A surface that mixes exposed aromatic rings with charged side chains poses a double problem: a binder has to shield the greasy parts from water without stranding the polar ones. The site studied here, on a CYRIA/CYRIB Rac1 binding domain-containing protein from Caenorhabditis, was of this kind, with phenylalanines, tyrosines and valines among arginines and asparagines.

Target sequence: MQMTAQLDELTGALNLITHPEELSEYNSLVDRFRALTRLLSPIIEMECMSDYDYILEVYDTAFGAGQRVINYDFPVATTKEEFAAMTANLKDVVNRMESVDRVLAFCFRNNFIRFY

Starting design, a three-helix minibinder of 93 residues: SPEYEGMDNEELLEVLLEQAEETVEMAQDAIEALEDLIAVSDDARHLRGLKRRLRKVKKFLADLEALIEEALETQDAEAFHEDVKELNDEMMA

Here is the predicted structure of the unmutated complex.
């Protein structure tokens, strides 16, 4: 049995239980990341996005970075410094995805139909 | 355009101006978002595409604001309606 791996898992679990306020922003950012992914993925995959290839690449880069934080960094984090770094990284990811959403909202979800 | 049926000029103008102001706000939000993406991008191809889009949105906003001013002066809802439809078509071309 690998004592170091089990200890890291217990330390991570105890940190989540004992430091809920310090992870509150992180958890909120995870929720926003997932909501934005659900909202944007169908739009990003549309064939009419050919004029927006640069936006697609910005989105893909941010999405990959967010998944890396959530799936690889968080499960092994044990220190407040690590949690702060993950929160900052995910905040940057969410900000980029929100900017993509605002651009696409204007381009595809504006009041265009209401004028017609 | 069934939602506009039965409206007189004053009613239609009020609705169109409200929609145009919402579109102004969305364009302003898009400009801010594009500026934010430009500020954090270090890829030359992405920067060229983002800046080109930023210029198009800024032109659309300026043109829409000019049409709103014209509509407030003329009070002609049908003319404003046709002008904003043409502007939208140019933006989406």
């Amino acid at each position: 049995m690998q004592m170091t791996a089990q200890l890291d898992e217990l330390t991570g679990a105890l940190n989540l239980i004992t430091h809920p306020e310090e992870l509150s922003e992180y958890n909120s950012l995870v929720d926003r990341f997932r909501a934005l992914t659900r909202l944007l993925s169908p739009i990003i995959e549309m064939e009419c996005m050919s004029d927006y290839d640069y936006i697609l690449e910005v989105y893909d880069t941010a999405f990959g970075a967010g998944q890396r934080v959530i799936n690889y960094d968080f499960p092994v984090a044990t220190t407040k410094e690590e949690f702060a770094a993950m929160t900052a990284n995910l905040k940057d990811v969410v900000n980029r995805m929100e900017s993509v959403d605002r651009v696409l909202a204007f381009c595809f979800r504006n009041n265009f139909i209401r004028f017609y | 355009s069934p939602e506009y049926e039965g409206m007189d000029n004053e009613e239609l103008l009020e609705v169109l101006l409200e929609q145009a102001e919402e579109t102004v706000e969305m364009a302003q939000d898009a400009i801010e978002a594009l500026e934010d993406l430009i500020a954090v991008s270090d890829d030359a191809r992405h920067l060229r595409g983002l800046k080109r889009r930023l210029r198009k949105v800024k032109k659309f906003l300026a043109d829409l604001e000019a049409l709103i001013e014209e509509a407030l002066e003329t009070q002609d809802a049908e003319a404003f309606h046709e002008d904003v439809k043409e502007l939208n078509d140019e933006m989406m071309a």

All structures and changes in binding described here were predicted, not measured. Each step made one or two swaps in the parent, the best binder up to that point.

## Step 1: Ala33→Thr and Leu34→Val

In the binder's first helix, Ala33 lay against target Ser99 and Arg102, and Leu34 against target Val103. The two swaps were predicted to leave the binder far less able to bind, and no reliable pose emerged. Both new side chains branch at the β-carbon, which may have strained the helix or spoiled its fit. The parent stayed.

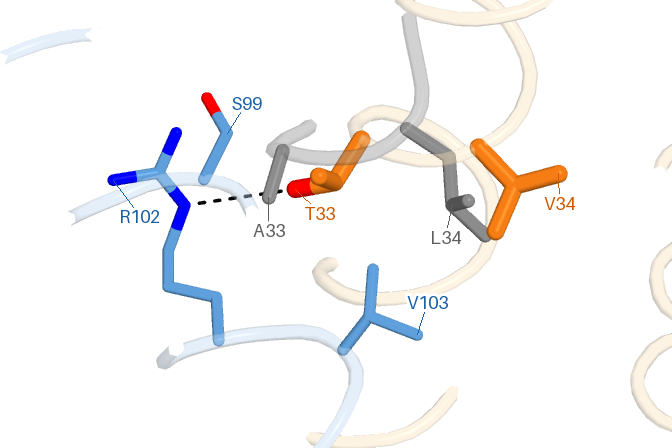
Ala33→Thr and Leu34→Val, with old side chains gray, new ones orange, and target Ser99, Arg102 and Val103 blue. Dashes in these pictures mark polar contacts in a single prediction; the description keeps to bonds found in a majority of the models.

## Step 2: Glu3→Val and Leu37→His

Glu3, in the binder's opening loop, grazed target Arg114, while Leu37 in helix 1 rested on target Ser99. With both swapped, the modelled binder held the target far less firmly and could not be placed with confidence. A polar ring may have fitted poorly in leucine's place, though the effects were not separated.

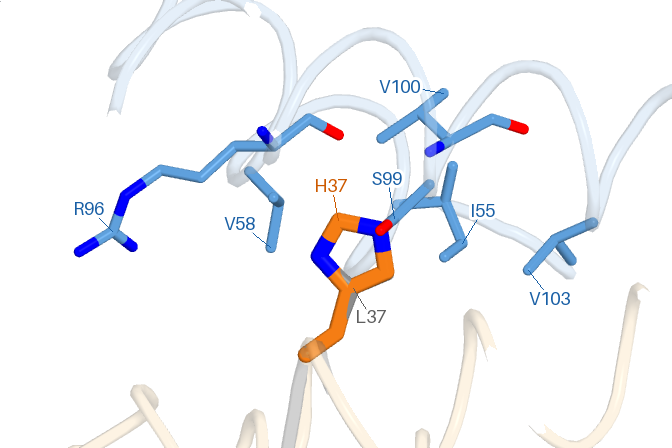
Leu37→His, laid onto the parent's pose, near target Arg96, Ser99 and Val103.

## Step 3: Asp36→Thr

Asp36 in helix 1 only brushed target Ser99 and Arg102. The variant showed essentially no change in predicted affinity and was not kept. Threonine still brushed Ser99, suggesting that this position contributed little with either side chain.

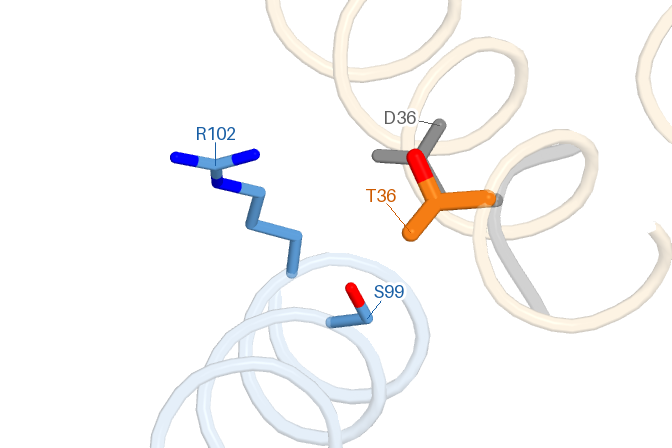
Asp36→Thr beside target Ser99 and Arg102.

## Step 4: Leu50→Ile

Leu50, in the binder's second helix, leaned on target Tyr54. The swap was expected to leave the binder less able to bind. Isoleucine lost the ring and merely grazed target Ile55, although binder Arg45 now met Tyr54. Since the two side chains are isomers, shape probably mattered more than greasiness. Leucine stayed.

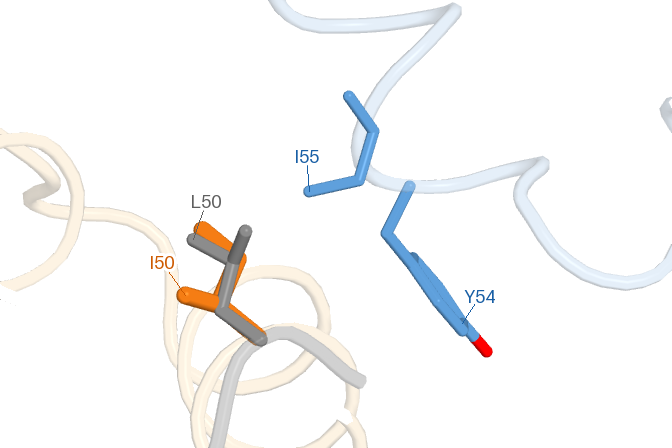
Leu50→Ile beside target Tyr54 and Ile55.

## Step 5: Arg53→Gln

Arg53 in helix 2 hydrogen-bonded to target Tyr52 and Tyr54 and lay against the former. With glutamine, the binder was predicted to hold the target more firmly. Gln53 let go of Tyr52 but both bonded to and rested on Tyr54. A shorter, neutral side chain may have settled beside that ring at a lower cost in shed water. This variant became the parent.

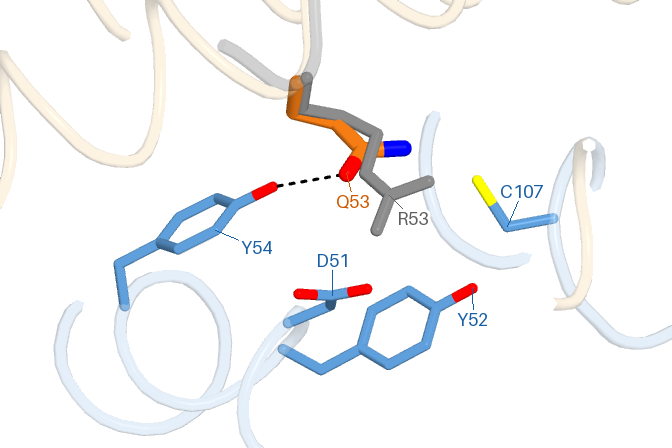
Arg53→Gln near target Tyr52 and Tyr54.

## Step 6: Val40→Ser and His81→Arg

Val40 in helix 1 touched target Arg96, and His81 in helix 3 hydrogen-bonded to the backbone of target Phe115. Together the swaps gave a gain in computed affinity. Ser40 formed a backbone hydrogen bond with Arg96, while Arg81 preserved the bond to Phe115. Either the added polar contact or arginine's longer reach could have helped, and both swaps were carried forward.

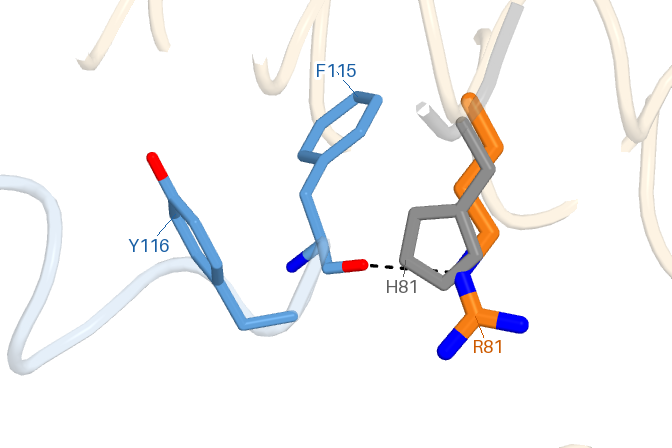
His81→Arg beside target Phe115 and Tyr116.

## Step 7: Leu34→Trp and Leu37→His

In the new parent, Leu34 met target Val103, and Leu37 met target Arg96 and Ser99. Replacing both was predicted to leave the binder far less able to bind. No trustworthy pose was available, but two rigid rings plausibly kept the binder and target helices apart. Both leucines stayed.

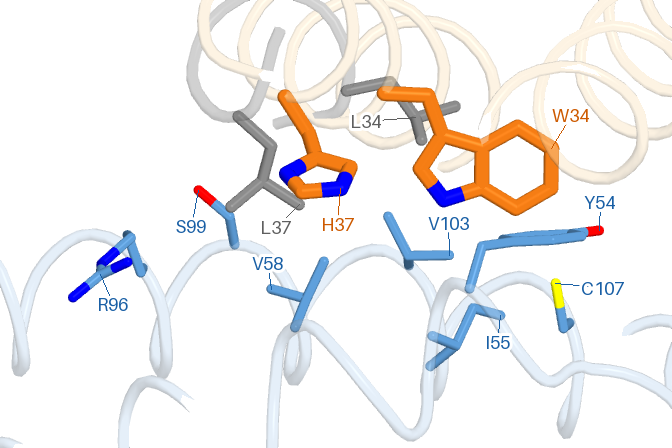
Leu34→Trp and Leu37→His among target Tyr54, Arg96, Ser99 and Val103.

## Step 8: Ala30→Ile and Ala33→Val

Binder Ala30 sat against target Phe106, and Ala33, one turn along, against target Ser99 and Arg102. With these swaps, the modelled binder held the target far less firmly, and its placement became uncertain. Alanine contacts imply a close approach, so larger, branched side chains probably lacked room. Neither was kept.

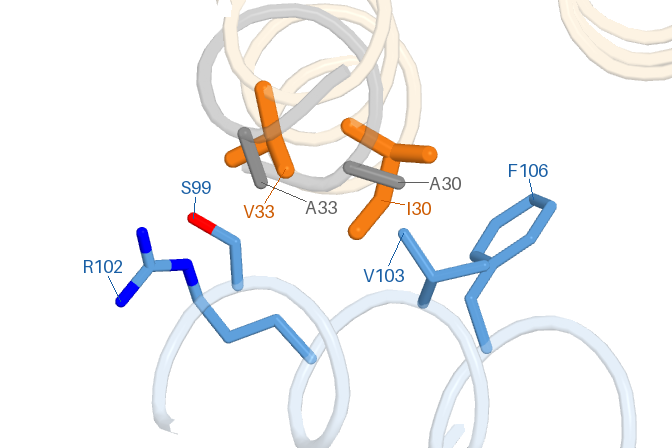
Ala30→Ile and Ala33→Val facing target Ser99, Arg102, Val103 and Phe106.

## Step 9: Met26→Asp

Met26 in helix 1 stretched across target Ala105, Phe106 and Arg109. The swap brought a loss in predicted affinity and was dropped. Aspartate hydrogen-bonded to target Asn110 but gave up the packing, and the salt bridge from binder Glu32 to target Arg102 also disappeared. A short carboxylate was probably a poor cover for this largely nonpolar patch.

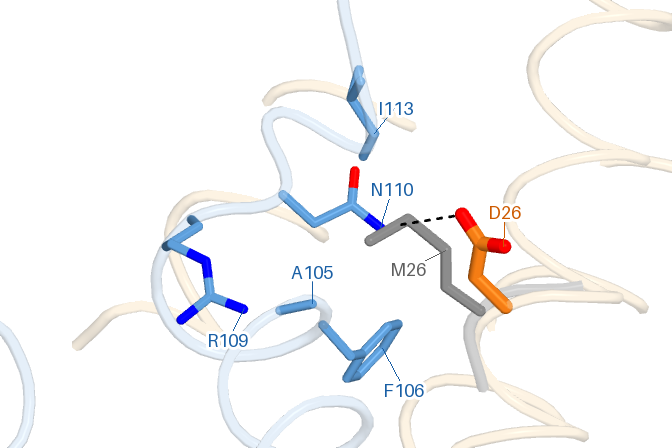
Met26→Asp near target Ala105, Phe106, Arg109 and Asn110.

## Step 10: Ser1→Glu and Arg81→Lys

Binder Ser1 shared a backbone-to-backbone hydrogen bond with target Tyr116, and Arg81 bonded to the backbone of target Phe115. The swaps were expected to leave the binder less able to bind. Both new residues only skimmed Tyr116, which also lost its hydrogen bonds to binder Lys85 and Asp89. The hold on the target's tail seemed to have loosened, through either swap or both, and the parent stayed.

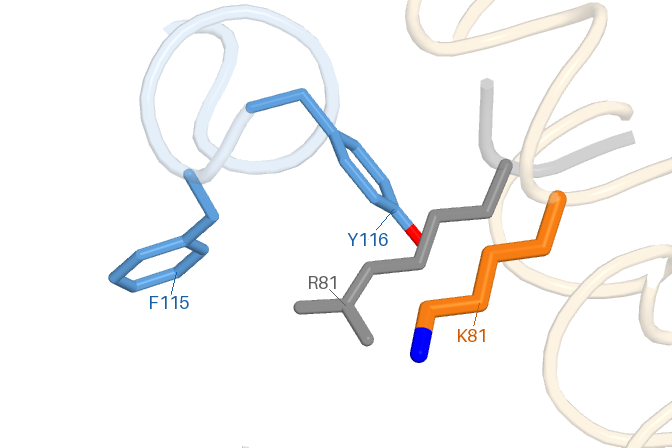
Arg81→Lys beside target Phe115 and Tyr116.

## Step 11: His46→Leu

His46 in helix 2 hydrogen-bonded to target Glu57 and lay against it and Val58. With leucine, the binder was predicted to hold the target about as firmly. Leu46 rested on target Tyr54 and Val58, so nonpolar contact may have offset the missing hydrogen bond. The swap was not carried forward.

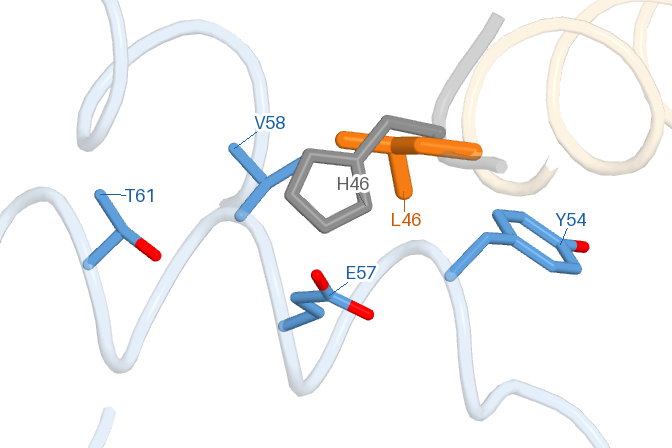
His46→Leu among target Tyr54, Glu57 and Val58.

## Step 12: Ala20→Phe and Lys85→Gly

Ala20 in helix 1 grazed target Phe115, while Lys85 in helix 3 lay on target Tyr116 and made a backbone hydrogen bond with it. Computed affinity was essentially unchanged by the pair. Neither new residue kept a steady contact, but binder Gln19, Glu22 and Thr23 gained polar links to target Arg109, perhaps balancing losses along the target's tail. The parent stayed.

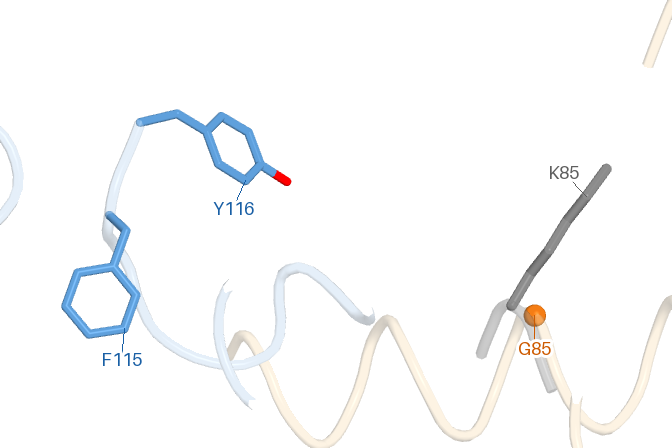
Lys85→Gly beside target Phe115 and Tyr116.

## Step 13: Ala30→Thr and Asn88→Gly

Binder Ala30 touched target Phe106, and Asn88 in helix 3 touched target Tyr116. This variant was predicted to be less able to bind. Thr30 reached target Val103 as well as Phe106, but Gly88 made no lasting contact, and binder Glu32 lost its salt bridge. Threonine may have nudged helix 1 outward, or glycine may have loosened helix 3. Neither was kept.

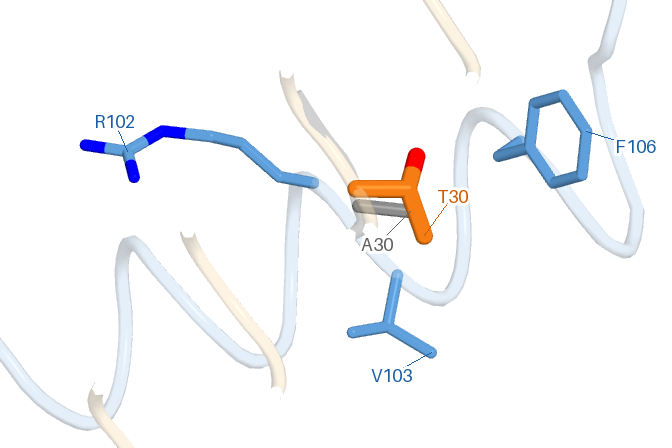
Ala30→Thr facing target Arg102, Val103 and Phe106.

## Step 14: Leu34→Met and Ser41→Trp

Binder Leu34 rested on target Val103, whereas Ser41, in the loop after helix 1, had no steady partner. With both swapped, the modelled binder held the target less firmly. Trp41 spread over target Val58, Thr61 and Arg96, but Met34 scarcely reached Val103, and binder His46 lost Val58. The new contacts at the rim apparently did not repay the disturbance, and the parent stayed.

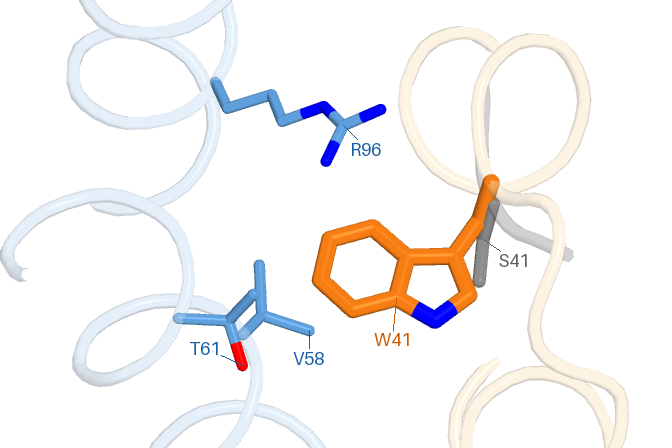
Ser41→Trp near target Val58, Thr61 and Arg96.

## Step 15: Leu16→Met and Leu34→Phe

Along helix 1, Leu16 met target Phe115 and Leu34 met target Val103. The variant showed a large loss in predicted affinity, had no dependable pose and was dropped. Every variant that replaced Leu34 had fared worse, suggesting a space fitted to leucine, although each carried a second swap.

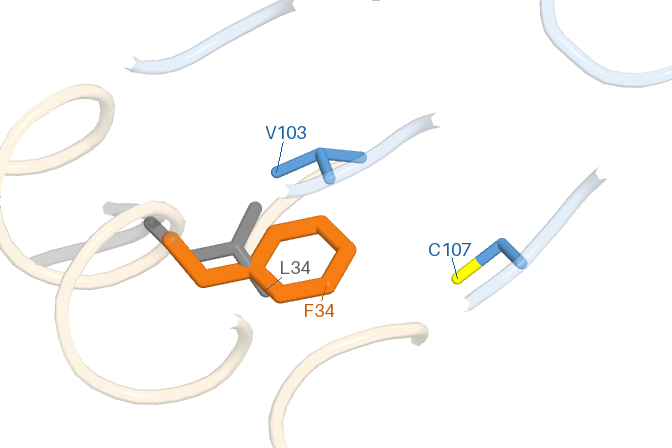
Leu34→Phe beside target Val103 and Cys107.

## Step 16: Gln19→Tyr and Thr23→Met

In helix 1, Gln19 lay against target Phe115, and Thr23 just reached target Phe106. The swaps were predicted to leave the binder better able to bind. Tyr19 covered target Asn111, Arg114 and Phe115 and hydrogen-bonded with the first two, while Met23 lay across target Asn110, Asn111, Phe112 and Phe115. The larger side chains probably filled vacant space along this loop and the helix after it. Their shares were not separated, and both entered the parent.

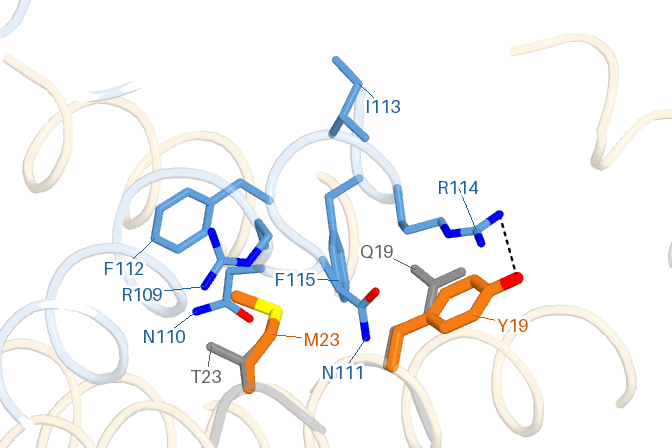
Gln19→Tyr and Thr23→Met against target Asn110, Asn111, Phe112, Arg114 and Phe115.

## Step 17: Glu32→Gln and Phe80→Ile

Glu32 in helix 1 lay along target Arg102 in a salt bridge, and Phe80 in helix 3 touched target Phe115. With these swaps, the binder was predicted to hold the target less firmly. Neither replacement kept a steady contact, and binder Tyr19 and Met23 lost part of their hold on the target loop. Removing the charge, the ring or both could explain the loss. The parent stayed.

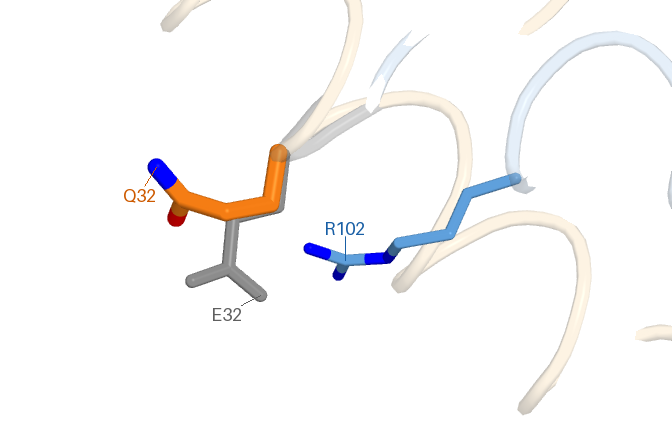
Glu32→Gln beside target Arg102.

## The best design and what the target favored

The design from step 16 ranked highest, with predicted binding far better than that of the start. It carried Gln19→Tyr, Thr23→Met, Val40→Ser, Arg53→Gln and His81→Arg, and its interface was modelled with confidence.

Final sequence: SPEYEGMDNEELLEVLLEYAEEMVEMAQDAIEALEDLIASSDDARHLRGLKRQLRKVKKFLADLEALIEEALETQDAEAFREDVKELNDEMMA

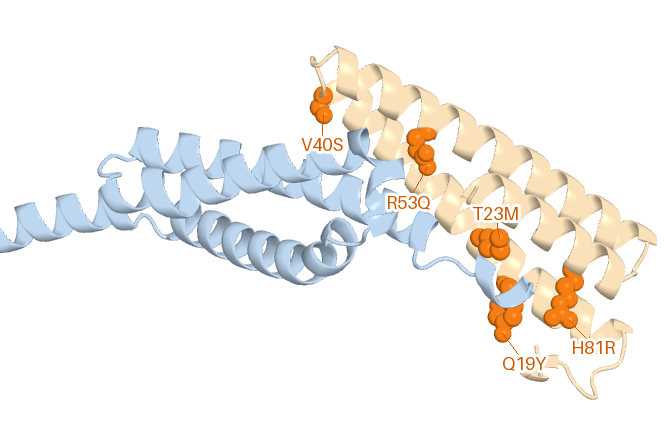
The final complex, with the target pale blue, the binder pale orange and side chains that differ from the start as orange spheres.

Against the target helix running from Arg96 to Phe106, the predictions favored alanines at binder positions 30 and 33 and leucines at 34 and 37, flanked by a long nonpolar Met26 and an acidic Glu32 facing target Arg102. Target Tyr54 was best served by binder Leu50 and the neutral amide of Gln53. Along the target's tail, from Asn110 to Tyr116, the predictions favored large packing side chains at binder positions 19, 23 and 80, with Arg81 bonding to the target backbone. Binder positions 36 and 46 tolerated the swaps tried.

The predictions argued against branched or bulky side chains in place of the close-set alanines, replacement of the leucines at 34, 37 and 50, and a short acid at 26. Because most swaps came in pairs, the evidence was most direct at binder positions 26, 50 and 53.